Side-chain swaps in a nanobody designed against CsgF

The target is the curli production assembly/transport component CsgF from Flavobacteriales.

Target sequence: MKTSGIIVFLLTVSFFSAQNIKIQIADLPKDRVEGYNQSFFCLVGALKKSDKNQASRLISDQLKADNSDLLIQNLSGGISFERKMKMHQTGTIEIDGVMYPAVQYKYEADSSVSPTDIITVVFQNDGKIKKIIPYYSK

Starting nanobody, numbered sequentially along the chain: EVQLVESGGGLVQPGGSLTLSCAASGSIFTPFYMAWYRQAPGKKRELVAGINYSGITNYADSVKGRFTISRDNAKNSVYLQMNSLRAEDTAVYYCAVSVDMLDPDYHWGQGTLVTVSS

In silico complex, binder last:
């Protein structure tokens, strides 16, 4: 398994604990990115309305939603609804040796070159959301 | 390698208090979600309390009002203040962390034993 020591790349240390996430910044096809963005912002909208059914339809079928109230609470705790978000950059992400499309989002008011609060969203080919990984700068 | 180190377990009388601590070492990123689980003999491991990066907490009904979870993001540490302990709180307490908001594929600590005995 490849690992990276760069700040924007996660260095993994255990066999299961960290998401061994290697982010390769790359352009993705615009029509695919539009679909990914739509999925994520629809999820944000569903969370704002506490619409559990809509939120559940936007995430991967592989995830068990056996505690959907806790899922909604956790997602709402990691995403600020009072701050607008926008796409920051796109790329691919390696998870357990498999490459997935990913989009990083930042809060619109953050004009810095290296935003400090980034949310990385990993998508499946069908546009459903596989992972939501907040990056908290040190 | 990320390691979770729990401390603070021990033997205590009913009505007493303990503070559990857990530090995540070897990680350059602060975990999004940190939690305490417990497992009594013959029972399933159950959530006791959790806290996300923003400080939003959740508690099992059985511990509300008696236990308080907190975290120190600079130290990658989570704490459980346990007050008004009861015999049924006797269990091995496990620290757990995850970074993914959707699938808490937890990294687990080794556990610390809490015994509440009259």
């Amino acid at each position: 398994m490849k690992t990276s020591g760069i700040i924007v790349f996660l260095l993994t240390v255990s066999f299961f604990s960290a998401q061994n996430i290697k982010i390769q910044i790359a352009d993705l096809p615009k029509d695919r990115v539009e679909g990914y963005n739509q999925s994520f912002f629809c999820l944000v909208g569903a969370l704002k309305k506490s619409d559990k059914n809509q939120a559940s339809r936007l995430i991967s079928d592989q995830l068990k939603a056996d505690n959907s109230d806790l899922l909604i609470q956790n997602l709402s705790g990691g995403i600020s609804f009072e701050r607008k978000m926008k796409m920051h950059q796109t790329g691919t992400i390696e998870i357990d040796g498999v490459m997935y499309p990913a989009v990083q989002y930042k809060y619109e008011a953050d004009s810095s070159v290296s935003p400090t609060d980034i949310i990385t969203v990993v998508f499946q080919n069908d546009g459903k959301i596989k992972k939501i990984i907040p990056y908290y700068s040190k | 390698e990320v390691q979770l180190v729990e401390s603070g377990g021990g033997l205590v009388q009913p009505g007493g208090s303990l503070t559990l601590s857990c530090a995540a070492s070897g990680s350059i990123f602060t975990p999004f979600y940190m939690a305490w689980y417990r497992q009594a003999p013959g029972k399933k491991r159950e959530l006791v309390a959790g806290i996300n990066y923003s400080g939003i907490t959740n508690y099992a009904d059985s511990v509300k009002g008696r236990f308080t979870i907190s975290r120190d993001n600079a130290k990658n540490s989570v704490y459980l203040q346990m007050n008004s302990l009861r015999a049924e709180d006797t269990a091995v307490y496990y620290c757990a962390v995850s970074v993914d908001m959707l699938d808490p594929d937890y990294h687990w600590g080794q556990g610390t034993l809490v015994t509440v005995s009259s």

All structures and binding effects described here are computed rather than measured, and they may be mistaken.

The first step, Asn52Ile in CDR2, is predicted to improve binding greatly. Asn52 only grazes the target's helical residues Gln73, Asn74 and Gly77, whereas isoleucine rests against Asn74. A branched, nonpolar side chain probably fits this surface better and costs less to remove from water. The nanobody also shifts: its Phe29 moves from target Tyr135 to Ile21 and Ile133, and its Thr30 gains a backbone hydrogen bond with target Pro134. This variant becomes the current lead, on which each step builds until another replaces it.

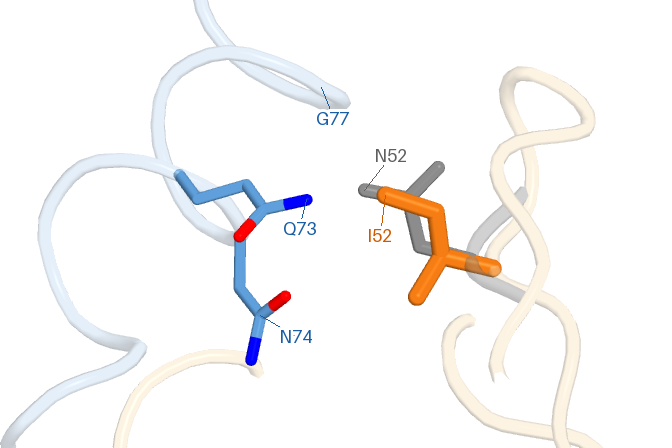
Asn52Ile beside target Gln73, Asn74 and Gly77, with the old side chain gray, the new one orange and target residues blue. Only one of the repeated predictions is pictured each time, with dashes for its possible hydrogen bonds; some don't hold up in repeat predictions, and the text doesn't count them.

Met101Glu in CDR3 is predicted to be strongly deleterious. Methionine lies among target Leu75, Gly78, Ile79, Ile132 and Pro134, and its backbone hydrogen-bonds to that of Ile132. The glutamate variant cannot be placed reliably, plausibly because this nonpolar site offers nothing to compensate a buried charge.

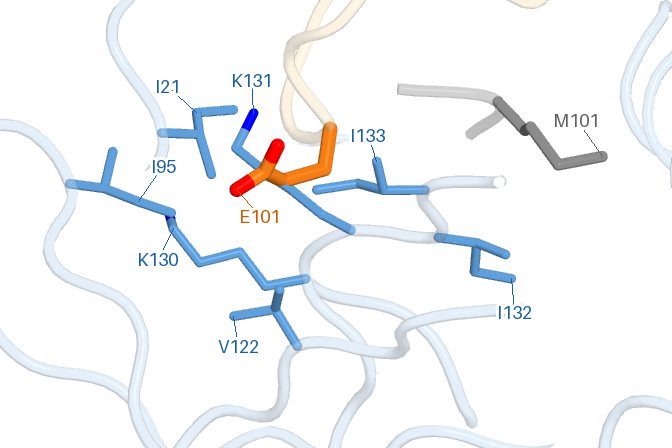
Met101Glu laid onto the earlier pose, with target residues including Lys131, Ile132 and Ile133.

With Thr30Ile/Tyr53Phe/Ser98Ala, the modelled interface deteriorates sharply. Thr30 hydrogen-bonds to the target backbone at Pro134 and Tyr136; isoleucine bonds through its backbone to Tyr135 instead. Binder residue 53 moves from target Tyr136 to Tyr135, while residue 98 has no lasting contact in either form. Binder Tyr33 also loses its hold on target Asn74. The lost hydroxyl groups may matter, but no single swap can be blamed.

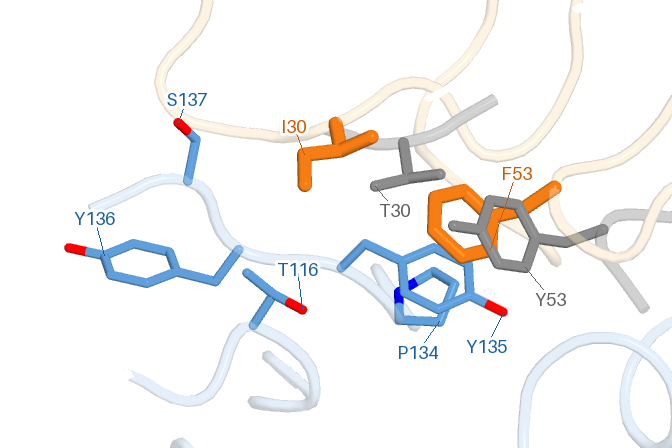
Thr30Ile and Tyr53Phe near target Pro134, Tyr135, Tyr136 and Ser137.

Val99Tyr in CDR3 comes out behind in the prediction. Valine sits against target Ile133, but the larger tyrosine only skims Ile132, Ile133 and Pro134 as the nanobody shifts. The ring appears to give up a close fit without finding a replacement.

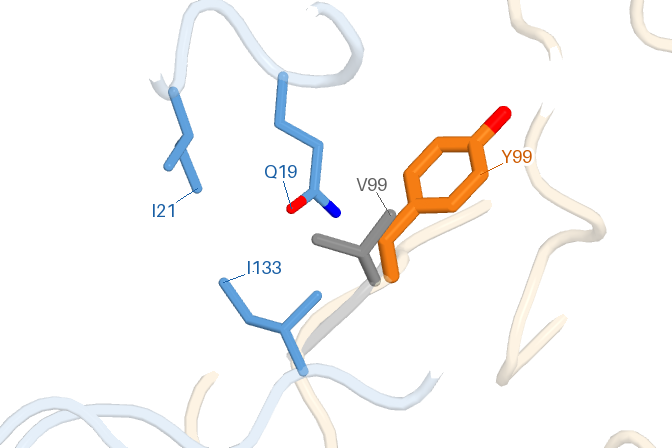
Val99Tyr with target Gln19, Ile21 and Ile133.

Ile28Ser/Tyr33Gly/Ser54Gly is predicted to impair binding severely. Tyr33 both leans on target Asn74 and hydrogen-bonds to it, and Ser54 lies against target Gly77. Neither glycine keeps a steady contact, and binder residue 28 stays at the fringe, near target Tyr135. Stripping side chains from the helix-facing surface is a likely cause, perhaps compounded by the flexibility of glycine.

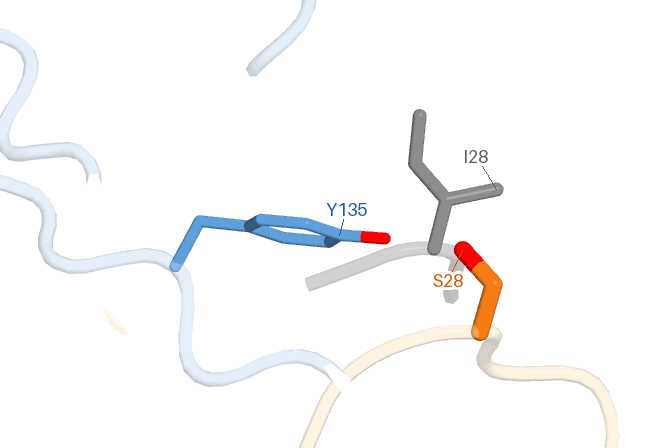
Ile28Ser near target Tyr135, with the old binder laid onto the new pose.

The next step, Thr30Asp in CDR1, is predicted to be deleterious. Aspartate forms a salt bridge with target Lys138 but gives up threonine's hydrogen bonds to Pro134 and Tyr136. Next to it, binder Phe29 moves to target Phe15 and Phe16. The new charge pair, at the very end of the target chain, apparently does not repay the rearrangement.

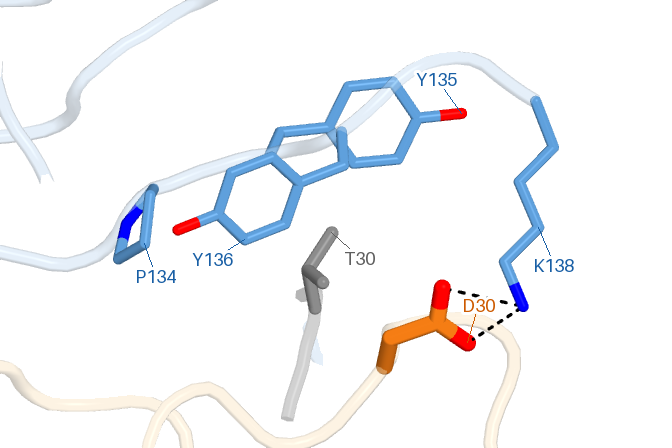
Thr30Asp with target Pro134, Tyr135, Tyr136 and Lys138.

Phe32Trp/Tyr33Phe/Leu102Gln falls far behind in the prediction, with no dependable binding geometry. In the current lead, Leu102 nestles among target Ile59, Leu63, Leu75, Ile129, Lys131 and Ile132, a largely hydrophobic setting that should suit a polar amide poorly. However, tryptophan may also crowd the place of Phe32 between the target helix and Pro134, and binder residue 33 loses its hydroxyl, so the causes cannot be separated.

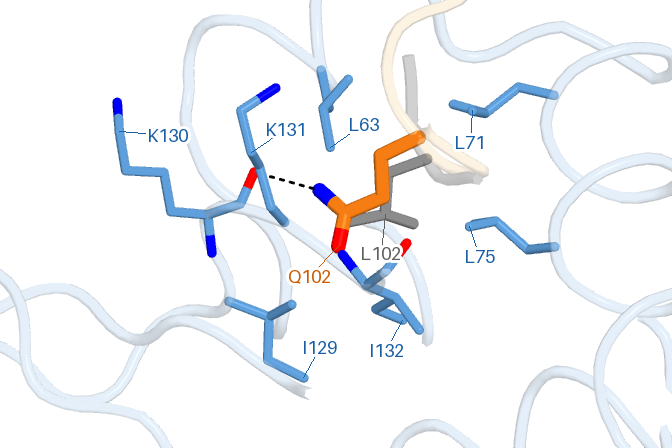
Leu102Gln with target residues including Leu63, Leu75, Ile129 and Ile132.

Ile28Trp/Phe32Leu/Ser54Leu is predicted to be highly deleterious, and its position on the target is uncertain. The Phe32 ring spans target Asn74, Gly77, Gly78 and Pro134. Glycines leave the helix backbone open to a flat ring, which leucine may replace poorly. Added bulk at binder position 54, close to target Gly77, or at the peripheral position 28 could also contribute.

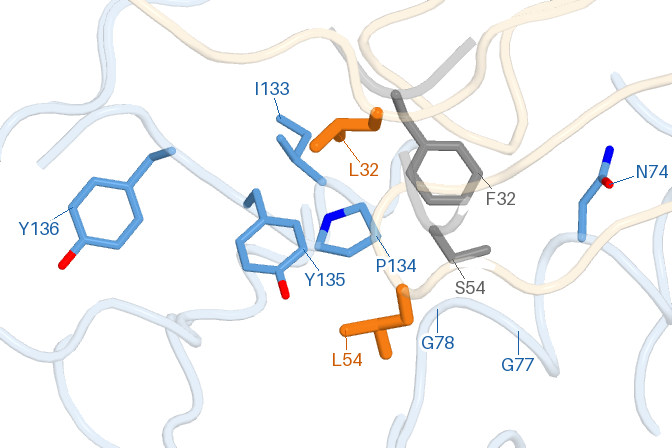
Phe32Leu and Ser54Leu with target residues including Asn74, Gly77, Gly78 and Pro134.

When Ser54Gly is made alone, the modelled interface deteriorates. The contact with target Gly77 disappears and the nanobody shifts, suggesting that even this small side chain helps seat CDR2. The swap may therefore account for part of the loss in the earlier combination that contained it.

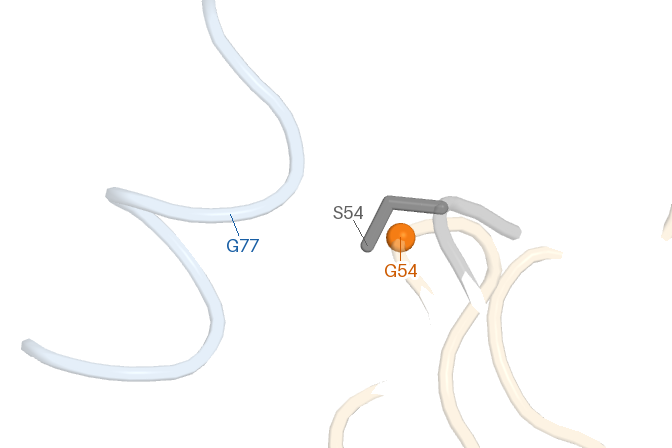
Ser54Gly beside target Gly77.

Tyr33Ile is predicted to impair binding. Isoleucine cannot supply tyrosine's side-chain hydrogen bond and scarcely reaches target Asn74. In the shifted complex, binder Ile52 picks up target Gly77, and binder Leu102 picks up target Leu71 and Lys130, but these gains seem insufficient here.

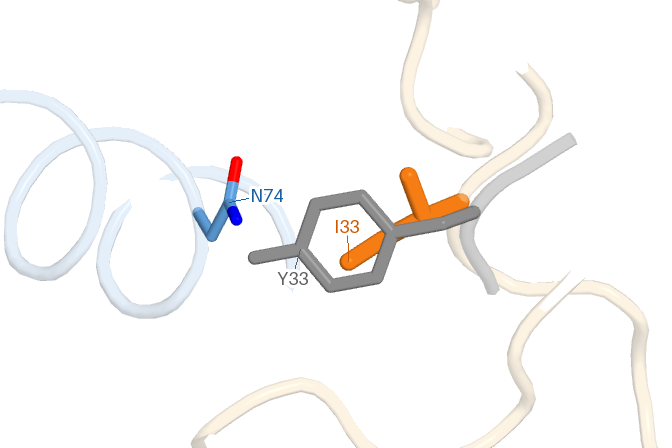
Tyr33Ile beside target Asn74.

Ile28Lys comes out behind the current lead in the prediction. Isoleucine merely brushes target Tyr135, and lysine is just as loosely associated with target Lys138. Like charges may repel, and binder Thr30 loses its hydrogen bonds as the nanobody moves, but such faint contacts at the swapped position explain little.

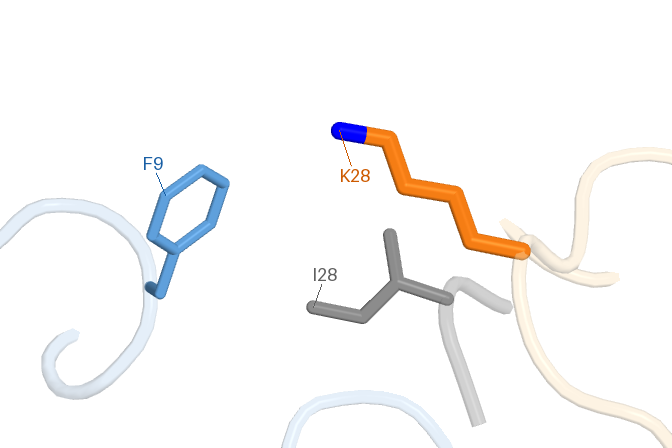
Ile28Lys with target Phe9, the old binder laid onto the new pose.

Val99Trp is predicted to be neutral, and the current lead keeps valine. Tryptophan exchanges target Ile133 for Gln19, while binder Phe32 gains target Tyr136. Unlike tyrosine, this ring finds another partner, so size alone does not seem to govern the position. Binder Phe29 also leaves target Ile21 and Ile133 at no net cost, which suggests that those contacts are replaceable.

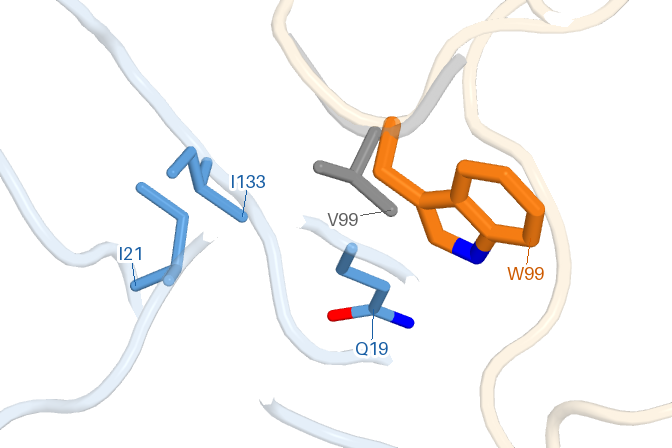
Val99Trp with target Gln19, Ile21 and Ile133.

With Thr30Ala, the modelled interface deteriorates. Alanine still touches target Tyr136, but the hydrogen bonds to the target backbone are gone, as is the one between binder Tyr33 and target Asn74. Taken with the aspartate and isoleucine variants, this suggests that a small, uncharged hydroxyl side chain suits the site.

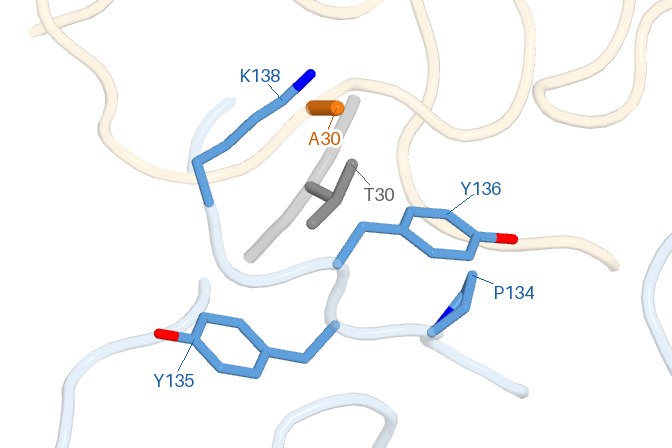
Thr30Ala with target Pro134, Tyr135, Tyr136 and Lys138.

Val99Arg/Asp100Tyr/His107Ile, all in CDR3, is predicted to impair binding greatly and yields no trustworthy complex. In the current lead, Asp100 forms a salt bridge with target Lys131 and a hydrogen bond to the backbone of Ile132, whereas binder His107 hardly meets target Asn20. Removing the acid and adding arginine beside it could make the loop a poor match for the lysine, although neither effect is isolated.

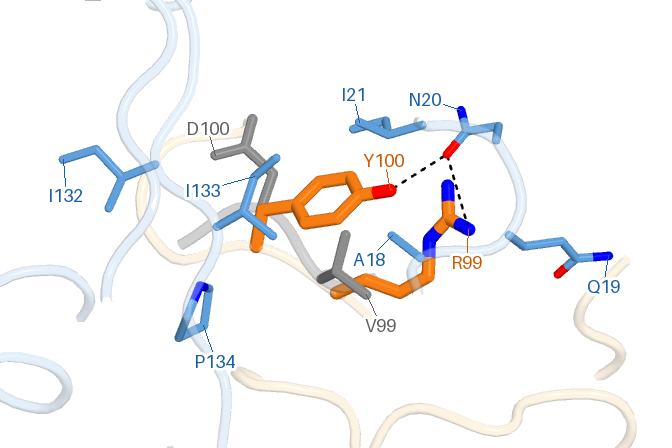
Val99Arg and Asp100Tyr with target residues including Gln19, Asn20, Ile132 and Ile133.

Tyr33Asn/Asp100Gly/Asp105Leu comes out far behind in the prediction, and the model cannot settle on a placement. The swaps remove the ring that meets target Asn74, the aspartate paired with target Lys131, and another aspartate loosely adjoining that lysine. Loss of binder Asp100 is shared with the preceding step, which points to its importance without proving it.

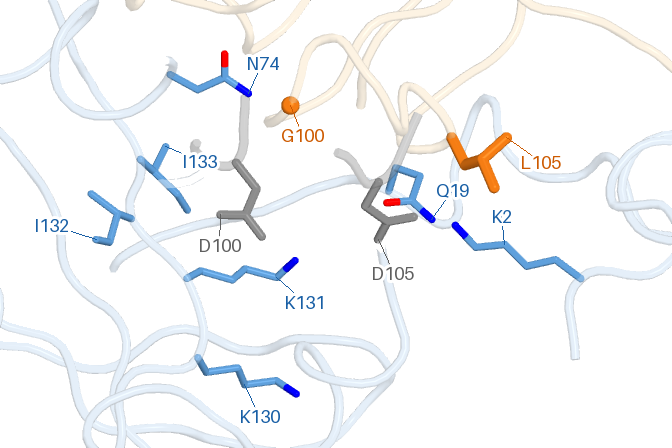
Asp100Gly and Asp105Leu laid onto the earlier pose, with target residues including Lys130, Lys131 and Ile132.

Tyr33Ile/Asp103Gly/Pro104Ser is predicted to be beneficial and becomes the current lead. Pro104 has no lasting contact, but serine hydrogen-bonds to target Lys131. Gly103 gives up aspartate's contact with target Leu63, taking a charge away from a nonpolar side chain. Ile33 again scarcely reaches target Asn74. As the nanobody shifts, its Ile52 and Asn58 meet target Gly77 and Leu70, respectively, and its Thr57 backbone bonds to target Gln73. Because Tyr33Ile alone is unfavorable, the gain probably comes from one or both CDR3 swaps, or from their interplay with it.

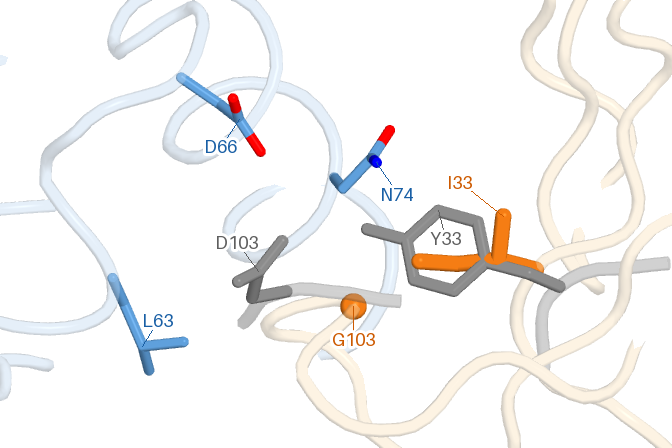
Tyr33Ile and Asp103Gly with target Leu63, Asp66 and Asn74.

The best design in the series is thus Tyr33Ile/Asn52Ile/Asp103Gly/Pro104Ser. It comes out far ahead of the start in the prediction, and its interface is modelled with confidence.

Final sequence: EVQLVESGGGLVQPGGSLTLSCAASGSIFTPFIMAWYRQAPGKKRELVAGIIYSGITNYADSVKGRFTISRDNAKNSVYLQMNSLRAEDTAVYYCAVSVDMLGSDYHWGQGTLVTVSS

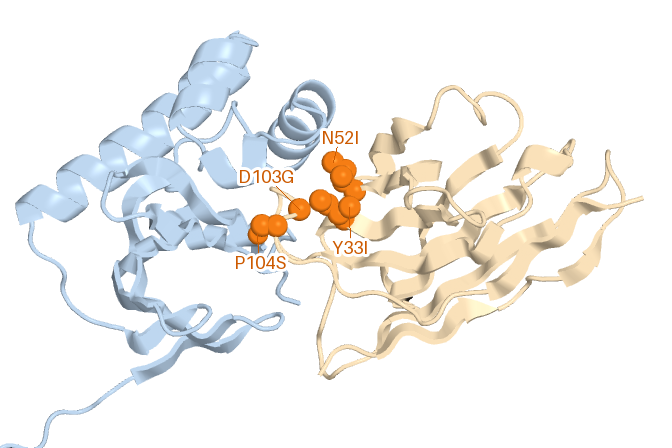
The final complex, with the target pale blue, the binder pale orange and side chains that differ from the start as orange spheres.

Against CsgF, the predictions favor a hydrophobic CDR3 tip, with Met101 and Leu102 covering the surface formed by target Leu63, Leu75, Ile132 and their neighbors. Polar binder residues flank it: Asp100 bonds to the backbone of target Ile132, and Ser104, following a glycine, bonds to target Lys131. Along the target helix around Asn74, the preferred design places nonpolar Ile52, the only swap shown to help on its own, and the flat ring of Phe32. Threonine is favored at binder position 30, near target Tyr136, and position 99 accepts valine or tryptophan more readily than tyrosine.

The predictions argue against an acidic side chain at binder position 101 or 30, lysine at 28 and glycine at 54. Less certainly, since the evidence comes from combined swaps, they disfavor making Leu102 polar or replacing Phe32 or Asp100. Tyr33 appears worth keeping unless changes elsewhere make up for its lost hold on target Asn74.